# Changing a nanobody against a bacterial flavodoxin-like protein

The target is a bacterial flavodoxin-like fold domain-containing protein, possibly just one domain of it.

Target sequence: MNILVVFAHPNYNQSIINRRFVEEIKKICAIDFHPLNELYPDGKIDIPFEKNALLRADRVVFQFPLHWYNVTPILKKYVENVLEHGFAYGLDGDKLKGKEFLTAVTVGGPEEAYSRSSANSFTMDDFIKPFEQTAMLTGMNFRKTYAVYNALTLGRENNESKLAQLAKEFIHHITDPYLDPSMKRNVS

Starting nanobody, numbered sequentially rather than by an antibody scheme: EVQLVESGGGLVQPGGSLRLSCAASGVTFDVYLMGWFRQAPGKGREFVATHRSSGTDGRTNYADSVKGRFTISRDNAGNSVYLQMNSLRAEDTAVYYCLFYIRRSSPNGFSLLYWGQGTQVTVSS

Predicted structure:
């Protein structure tokens, strides 16, 4: 399974958890890693390059911090420029059909801030709905989001054992064939 | 394993010049992008200049703060990148990191990002 990680974390070198995730990504030959901020500091996406990476991928992961409950600016530009008519949707726009799609997000705050309460908080699933709709338009199969909460606390604590465990969980999630609900565990 | 080695940093007076070099060693692949970022004390790593060696637009790009003063270049073999820094100012003081985005020699052609260890540039009157 070929996995494309479209990575849109600004200044990830300042994020202990995201630096650790990138270190683990590098160990996996099946992962094609596209750090958008470093590749396109002027915001000019190389559209043919990114389309070819999408064509080769079986699974596409958008990895970003949830800033103002949404994507970072470069990831939005990626979607606008790369997922264009005649490629991702519309007439002859079937090039992404059947691929798996998921988001991997980091947030500074606790999980409780993304749960429903009598005070009307929205859930993480609510903030992810636009990506689920994007998958539907492009014919991609939407898969379960991976979320890391308390990223600010993780940075201050700097517990290497905990960071290593989270990085293993991240890699396990994005490489897990059982994200596809048609797959059955322990089928001999 | 790819290793990036920067050189050419040092102490220079305002208005002076330095030339940074960065060479990729180990295994040479198709290099898609080469570049320079810098980090001043207490700040994030900021973009300085990039050169896209393959892809559709084969272009250089500069941060506004260095345009007209800095020039990025590469050797013909594509394994080394240079940064000519002219008319240096105190605000150019930083650790300068080279960056290569390299396509793996695999059937899939997957790519990885590599950073150098950094070289100190100090502009002091």
């Amino acid at each position: 399974m070929n996995i494309l990680v479209v990575f849109a974390h600004p200044n990830y070198n300042q994020s202990i958890i995201n630096r650790r995730f990138v270190e683990e990504i590098k160990k996996i030959c099946a992962i094609d890693f596209h750090p958008l901020n470093e590749l396109y500091p002027d915001g000019k996406i190389d559209i043919p390059f990114e389309k070819n990476a999408l064509l080769r991928a079986d699974r596409v992961v958008f990895q970003f911090p949830l800033h103002w409950y949404n994507v970072t600016p470069i990831l939005k530009k990626y979607v606008e420029n790369v997922l264009e008519h005649g490629f991702a949707y519309g007439l002859d726009g079937d090039k992404l059909k059947g691929k798996e799609f998921l988001t991997a997000v980091t947030v500074g705050g606790p999980e409780e801030a993304y749960s429903r309460s009598s005070a009307n908080s929205f859930t993480m699933d609510d903030f992810i709905k636009p990506f689920e709709q994007t998958a539907m338009l492009t014919g991609m199969n939407f898969r379960k989001t991976y979320a890391v909460y308390n990223a600010l606390t993780l940075g201050r604590e700097n517990n290497e054992s905990k960071l290593a465990q989270l990085a293993k969980e991240f890699i396990h999630h994005i490489t897990d064939p059982y994200l596809d609900p048609s797959m059955k565990r322990n089928v001999s | 394993e790819v290793q990036l080695v920067e050189s050419g940093g040092g102490l220079v007076q305002p208005g002076g010049s330095l030339r940074l070099s960065c060479a990729a060693s180990g295994v040479t692949f198709d290099v898609y992008l080469m570049g320079w970022f810098r980090q001043a004390p207490g700040k994030g790593r900021e973009f300085v200049a990039t050169h896209r060696s393959s892809g559709t637009d084969g272009r250089t790009n500069y941060a506004d703060s260095v345009k007209g003063r800095f020039t990025i270049s590469r050797d013909n073999a594509g394994n080394s990148v240079y940064l000519q820094m002219n008319s240096l100012r105190a605000e150019d003081t930083a650790v300068y990191y080279c960056l290569f985005y390299i396509r793996r020699s695999s059937p899939n052609g997957f790519s990885l990002l590599y950073w150098g260890q950094g070289t100190q540039v100090t502009v002091s009157s």

All structures and binding effects here are computed, not measured.

Trial 1. The binder takes two changes: Arg52 to Glu in CDR2 and Phe110 to Met in CDR3. Arg52 hydrogen-bonds to the backbone of target Leu39 and rests against Tyr40, while Phe110 lies across the target's Asn2 and Cys29 through Asp32. This variant is predicted to bind less strongly. Glu52 only grazes target Leu39, and Met110 finds no lasting partner. Either change could be responsible, and neither is kept.

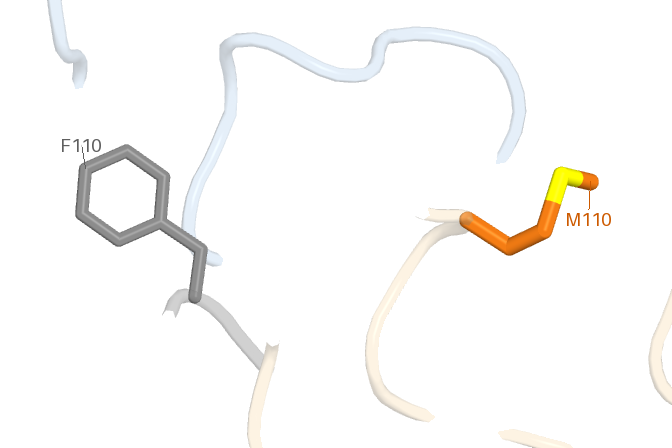
Phe110 to Met, with the old binder overlaid on the new pose and no target residue near enough to draw; close-ups show old side chains in gray, new ones in orange and target residues in blue. Here and below, any dashes link polar atoms that lie close in one sampled model; a bond that most other predictions lack is treated as absent in the text.

Trial 2. Gly55, a CDR2 residue with no steady target contact, becomes Asp. The predicted binding outcome, with the starting design as the point of comparison, is a gain. Asp55 stays off the target too, but binder Arg52 trades its packing on target Tyr40 for a salt bridge with Asp46, and binder Leu113 reaches target Phe33. The benefit seems indirect, perhaps through the loop's shape. This becomes the running best.

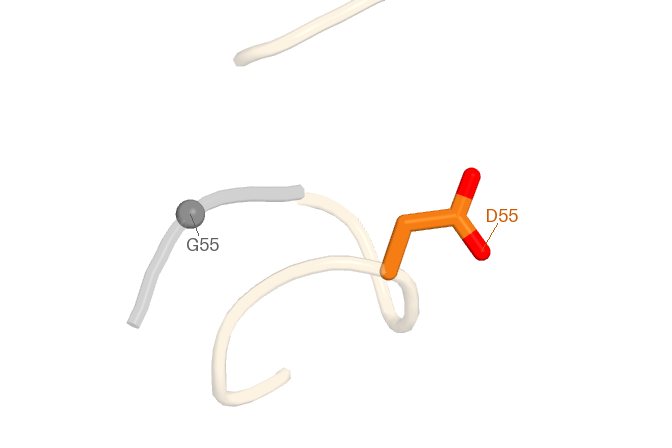
Gly55 to Asp, with the old binder overlaid on the new pose and no target residue within drawing range.

Trial 3. Phe110, which covers the target loop of Cys29, Ala30 and Ile31, changes to Glu. In silico, this should lower affinity for the target. Glu110 touches only Cys29, and a backbone hydrogen bond between binder Ser111 and target Phe33 disappears. A carboxylate is probably a poor substitute for a broad ring on this largely nonpolar stretch. Phe110 stays.

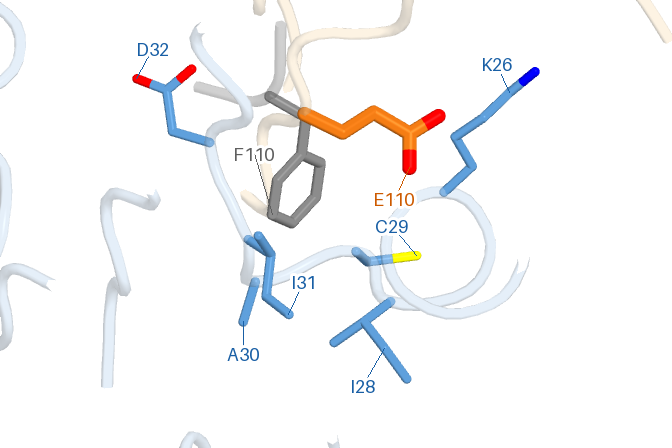
Phe110 to Glu, shown with target Lys26 and Ile28 through Asp32.

Trial 4. Thr56 to Ser in CDR2 comes with Leu112 to Phe in CDR3. Thr56 has no steady partner, and Leu112 just brushes target Lys26. We'd expect this variant's binding to be stronger than the running best's. Ser56 hydrogen-bonds to target Asp46, and Phe112 settles against the target's helical Val22, Ile25 and Lys26, plus Phe33 on a strand. Binder Arg104 also gains hydrogen bonds to the backbone of target Lys26 and Ile31. The larger ring plausibly fills a hydrophobic patch, but the credit can't be divided between the changes. Both carry forward.

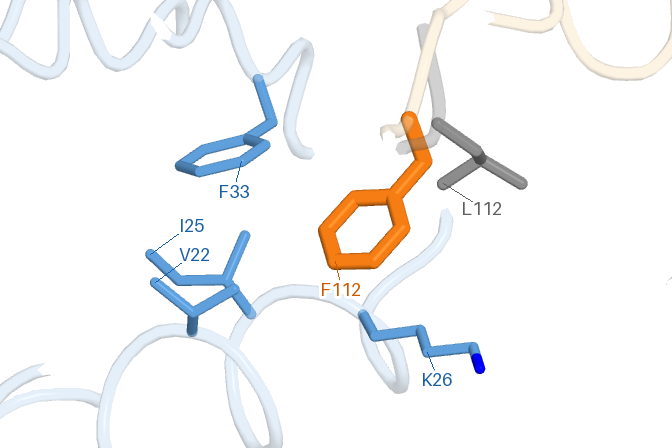
Leu112 to Phe, shown with target Val22, Ile25, Lys26 and Phe33.

Trial 5. Two CDR3 residues change, Ser111 to Lys and Leu113 to Phe. Ser111's backbone hydrogen-bonds to the target strand at Asp32 and Phe33, and Leu113 sits against target Pro35 and Glu38. The variant is predicted to bind more weakly. Lys111 gives up the strand bonds and leans on target Cys29. Phe113 spreads over the target's Tyr12, Val22, Phe33 and Pro35, while binder Phe112 loses Val22. The neighboring rings may compete for space, though the lost strand bonds could matter as much. Both changes are dropped.

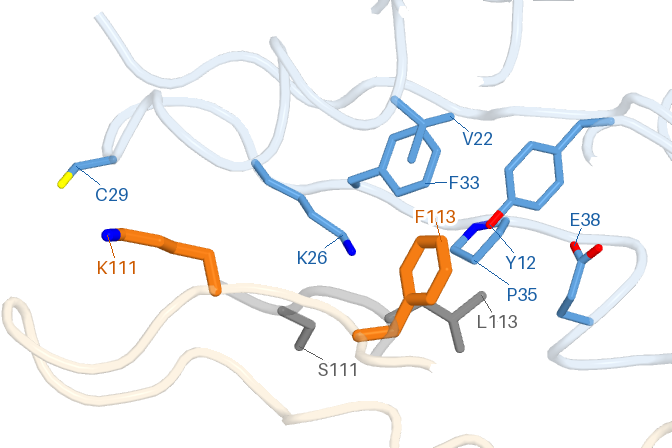
Leu113 to Phe and Ser111 to Lys, shown with target Tyr12, Val22, Lys26, Cys29, Phe33, Pro35 and Glu38.

Trial 6. Tyr114 in CDR3, which lies against target Lys26, becomes Arg. Relative to the running best, the computed outcome for binding is a loss. Arg114 puts a positive charge beside that lysine, and binder Arg104 loses its hold on the backbone of target Lys26 and Ile31. Repulsion is the likely cause, so Tyr114 remains.

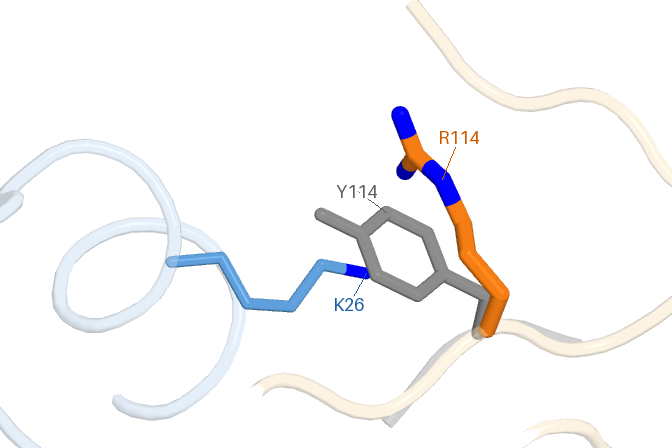
Tyr114 to Arg, shown with target Lys26.

Trial 7. Asn108, a CDR3 residue in glancing contact with target Asn2, changes to Arg. In silico, this should leave affinity about where it is. Arg108 hydrogen-bonds to target Asn2 and, through its backbone, to target Arg56. Meanwhile, binder Arg104 lets go of target Ile31, and binder Phe112 of target Val22. The gains and losses may cancel, and the change is not adopted.

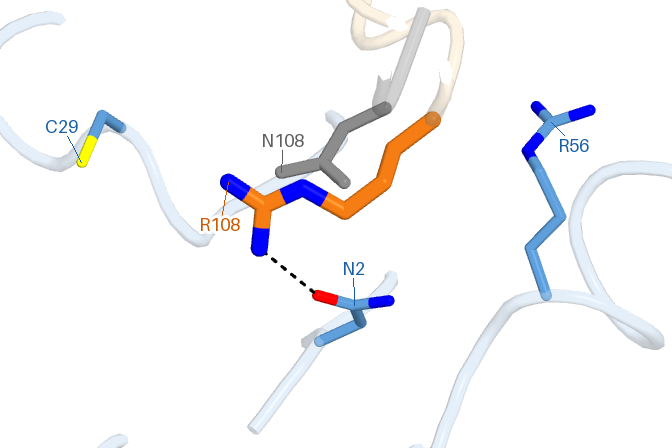
Asn108 to Arg, shown with target Asn2, Cys29 and Arg56.

Trial 8. Gly109 in CDR3 has no lasting contact with the target, and it becomes Ile. We'd expect weaker binding than the running best's. Ile109 finds no partner either, and contacts slip elsewhere, including binder Arg104's bond to the backbone of target Lys26. Glycine can adopt backbone angles that a branched residue cannot, so the loop may need it to turn properly. Gly109 stays.

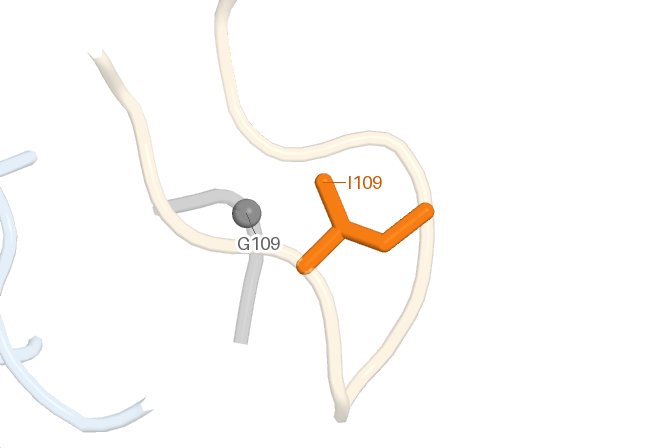
Gly109 to Ile, with the old binder overlaid on the new pose and no target residue close enough to show.

Trial 9. Arg104 in CDR3, which hydrogen-bonds to the backbone of target Lys26 and Ile31, changes to Val. This variant is predicted to bind far less strongly. Val104 makes no steady contact, and binder Phe110 comes away from the target's Asn2, Ala30 and Ile31. Valine has neither the reach nor the side-chain donors to engage backbone carbonyls where the target's helix gives way to a loop. Arginine appears to anchor this part of CDR3, and it is retained.

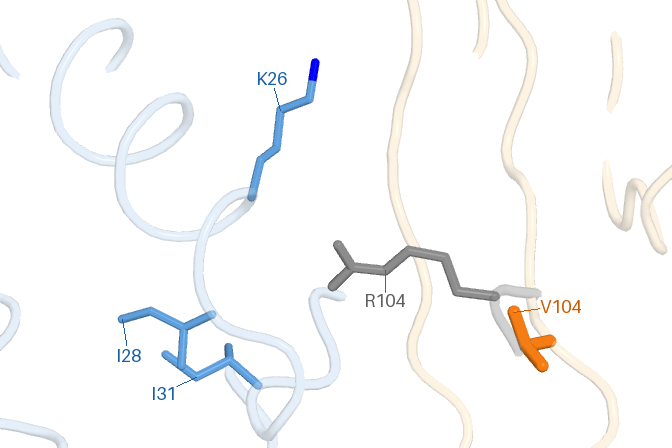
Arg104 to Val, shown with target Lys26, Ile28 and Ile31.

Trial 10. The binder's Leu33, in CDR1, rests on target Leu39 and changes to Ile. Against the running best, the modelled result is a loss in binding. Ile33 still touches Leu39, yet binder Arg104 loses its bonds to target Lys26 and Ile31, and binder Phe110 leaves target Asn2. The local contact doesn't explain the outcome. Leucine is kept.

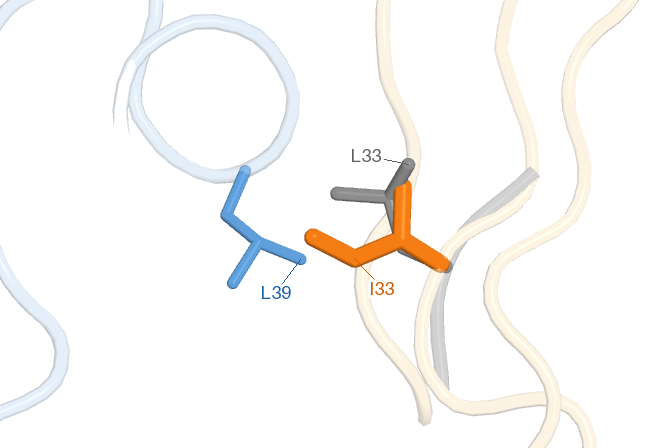
Leu33 to Ile, shown with target Leu39.

Trial 11. Tyr101 in CDR3 becomes Phe. The tyrosine hydrogen-bonds to the backbone of target Phe33 and nestles among the target's Phe33, Pro35, Leu39 and Phe49. In silico, the change should not noticeably alter affinity. Phe101 loses the hydrogen bond but keeps that packing and adds target His34. This suggests the ring matters more than the hydroxyl. The running best keeps Tyr101.

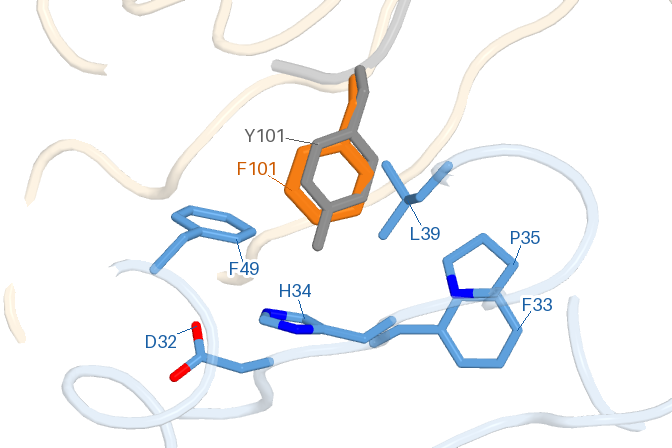
Tyr101 to Phe, shown with target Asp32 through Pro35, Leu39 and Phe49.

Trial 12. Arg52, now hydrogen-bonded to the backbone of target Lys44, changes to Phe. We'd expect binding on par with the running best's. Phe52 lies against target Tyr40, so aromatic packing may make up for the missing bond. A positive charge seems optional here, although the acidic residue of trial 1 was never tested alone. Arg52 remains.

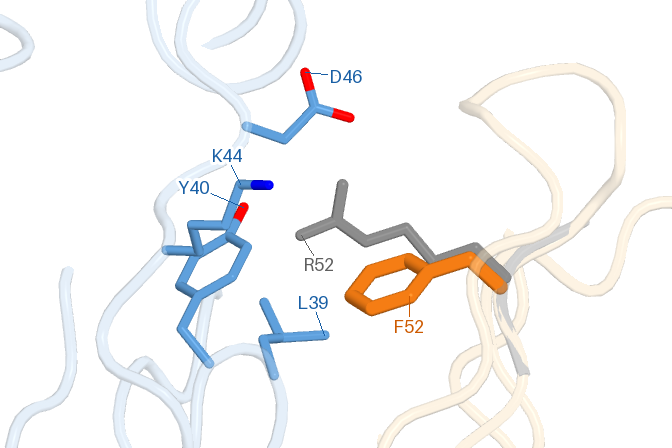
Arg52 to Phe, shown with target Leu39, Tyr40, Lys44 and Asp46.

Trial 13. Ser105, a CDR3 residue without a steady target partner, becomes Asp. The variant is predicted to bind more strongly. Asp105 also has no lasting contact, but binder Phe110 now reaches target Arg56. Aspartate might steady the loop next to binder Arg104, though the contacts offer little explanation. This is the new running best.

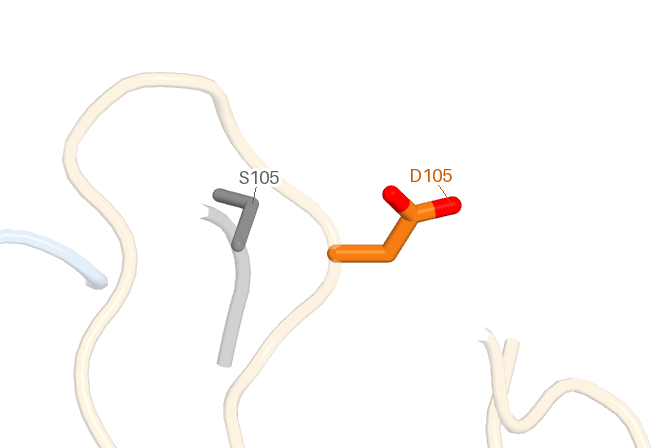
Ser105 to Asp, with the old binder overlaid on the new pose and no target residue near enough to appear.

Trial 14. Gly109 to Ile is tried again, now alongside Asp105, in a loop where the glycine skims target Cys29. Compared with the running best, the predicted outcome is a large loss in binding. Ile109 presses on target Arg56, but binder Arg104 loses its bonds to the backbone of target Lys26, Ile28 and Ile31. As in trial 8, replacing glycine seems to reshape the loop at the expense of its anchor. The change is discarded.

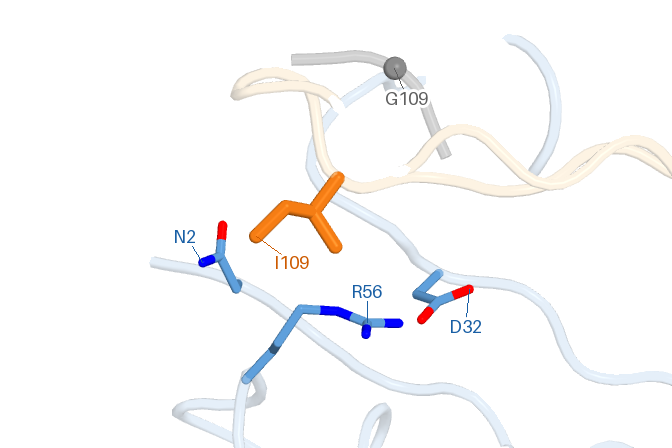
Gly109 to Ile, with the old binder overlaid on the new pose, shown with target Asn2, Asp32 and Arg56.

Trial 15. Arg59 to Asn in CDR2 is paired with Arg104 to His. Arg59 forms a salt bridge with target Asp42 and lies against Lys44, despite their like charges. Arg104 bonds to the backbone of target Ile25, Lys26, Ile28 and Ile31 and touches Cys29. In silico, the pair should lower affinity sharply. Neither replacement keeps a steady contact, probably because both are too short. Trial 9 suggests that losing Arg104 could be enough, leaving Arg59's share unknown. Both arginines stay.

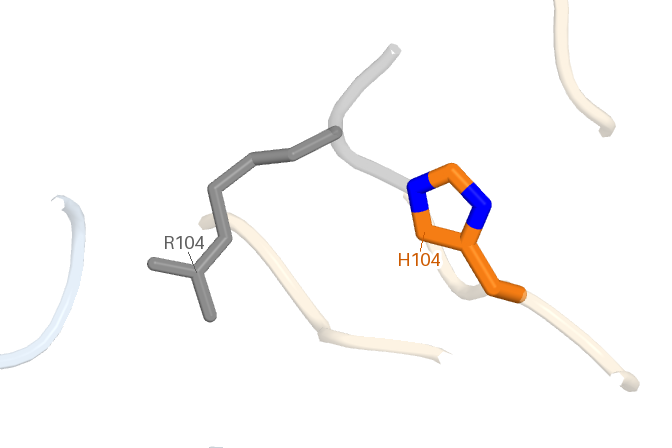
Arg104 to His, with the old binder overlaid on the new pose and no target residue close enough to draw.

Trial 16. Thr50 in CDR2, which lightly touches target Glu38 and Pro41, changes to Ile. We'd expect binding to be much weaker than the running best's. Ile50 packs against Pro41, but binder Arg52, Ser56 and Arg59 lose their polar links to target Lys44, Asp46 and Asp42, respectively. The extra bulk may push CDR2 out of line with this target loop. Thr50 is kept.

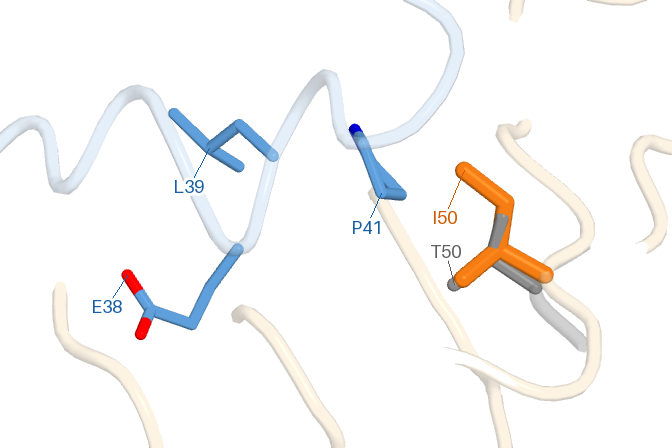
Thr50 to Ile, shown with target Glu38, Leu39 and Pro41.

The best design overall comes from trial 13 and carries Gly55 to Asp, Thr56 to Ser, Ser105 to Asp and Leu112 to Phe. It is predicted to bind far better than the start, with a confidently modelled interface.

Final sequence: EVQLVESGGGLVQPGGSLRLSCAASGVTFDVYLMGWFRQAPGKGREFVATHRSSDSDGRTNYADSVKGRFTISRDNAGNSVYLQMNSLRAEDTAVYYCLFYIRRDSPNGFSFLYWGQGTQVTVSS

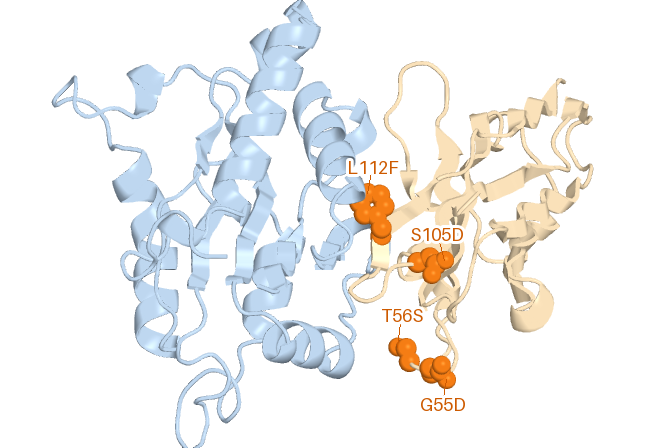
The whole final complex, with the target in pale blue, the binder in pale orange and side chains that differ from the start as orange spheres.

So what does this target want? The predictions favor a CDR3 anchored by Arg104, whose long side chain donates hydrogen bonds to the target's backbone between Ile25 and Ile31. They also favor aromatic rings around it: Phe110 over target Ala30 through Asp32, Tyr or Phe at 101 against target Pro35, Leu39 and Phe49, and Tyr114 on target Lys26. Phe112 against target Val22 and Ile25 looks useful too, though it was only tested together with Ser56.

Along the target's loop from Tyr40 to Asp46, the favored design is mostly polar, with binder Ser56 meeting Asp46 and binder Arg59 and Asn61 meeting Asp42. Binder position 52 accepts Arg or Phe, and aspartates at 55 and 105 appear to help without steadily touching the target. Binder Tyr32 and the framework's Phe37, Arg45, Phe47 and Trp115 also make contact but were never varied.

The predictions argue against a shorter side chain at binder position 104, an acid at 110, a positive charge beside target Lys26, and isoleucine in place of binder Leu33, Thr50 or Gly109. A new contact tends to count for little when it disturbs the ones already holding the loops in place.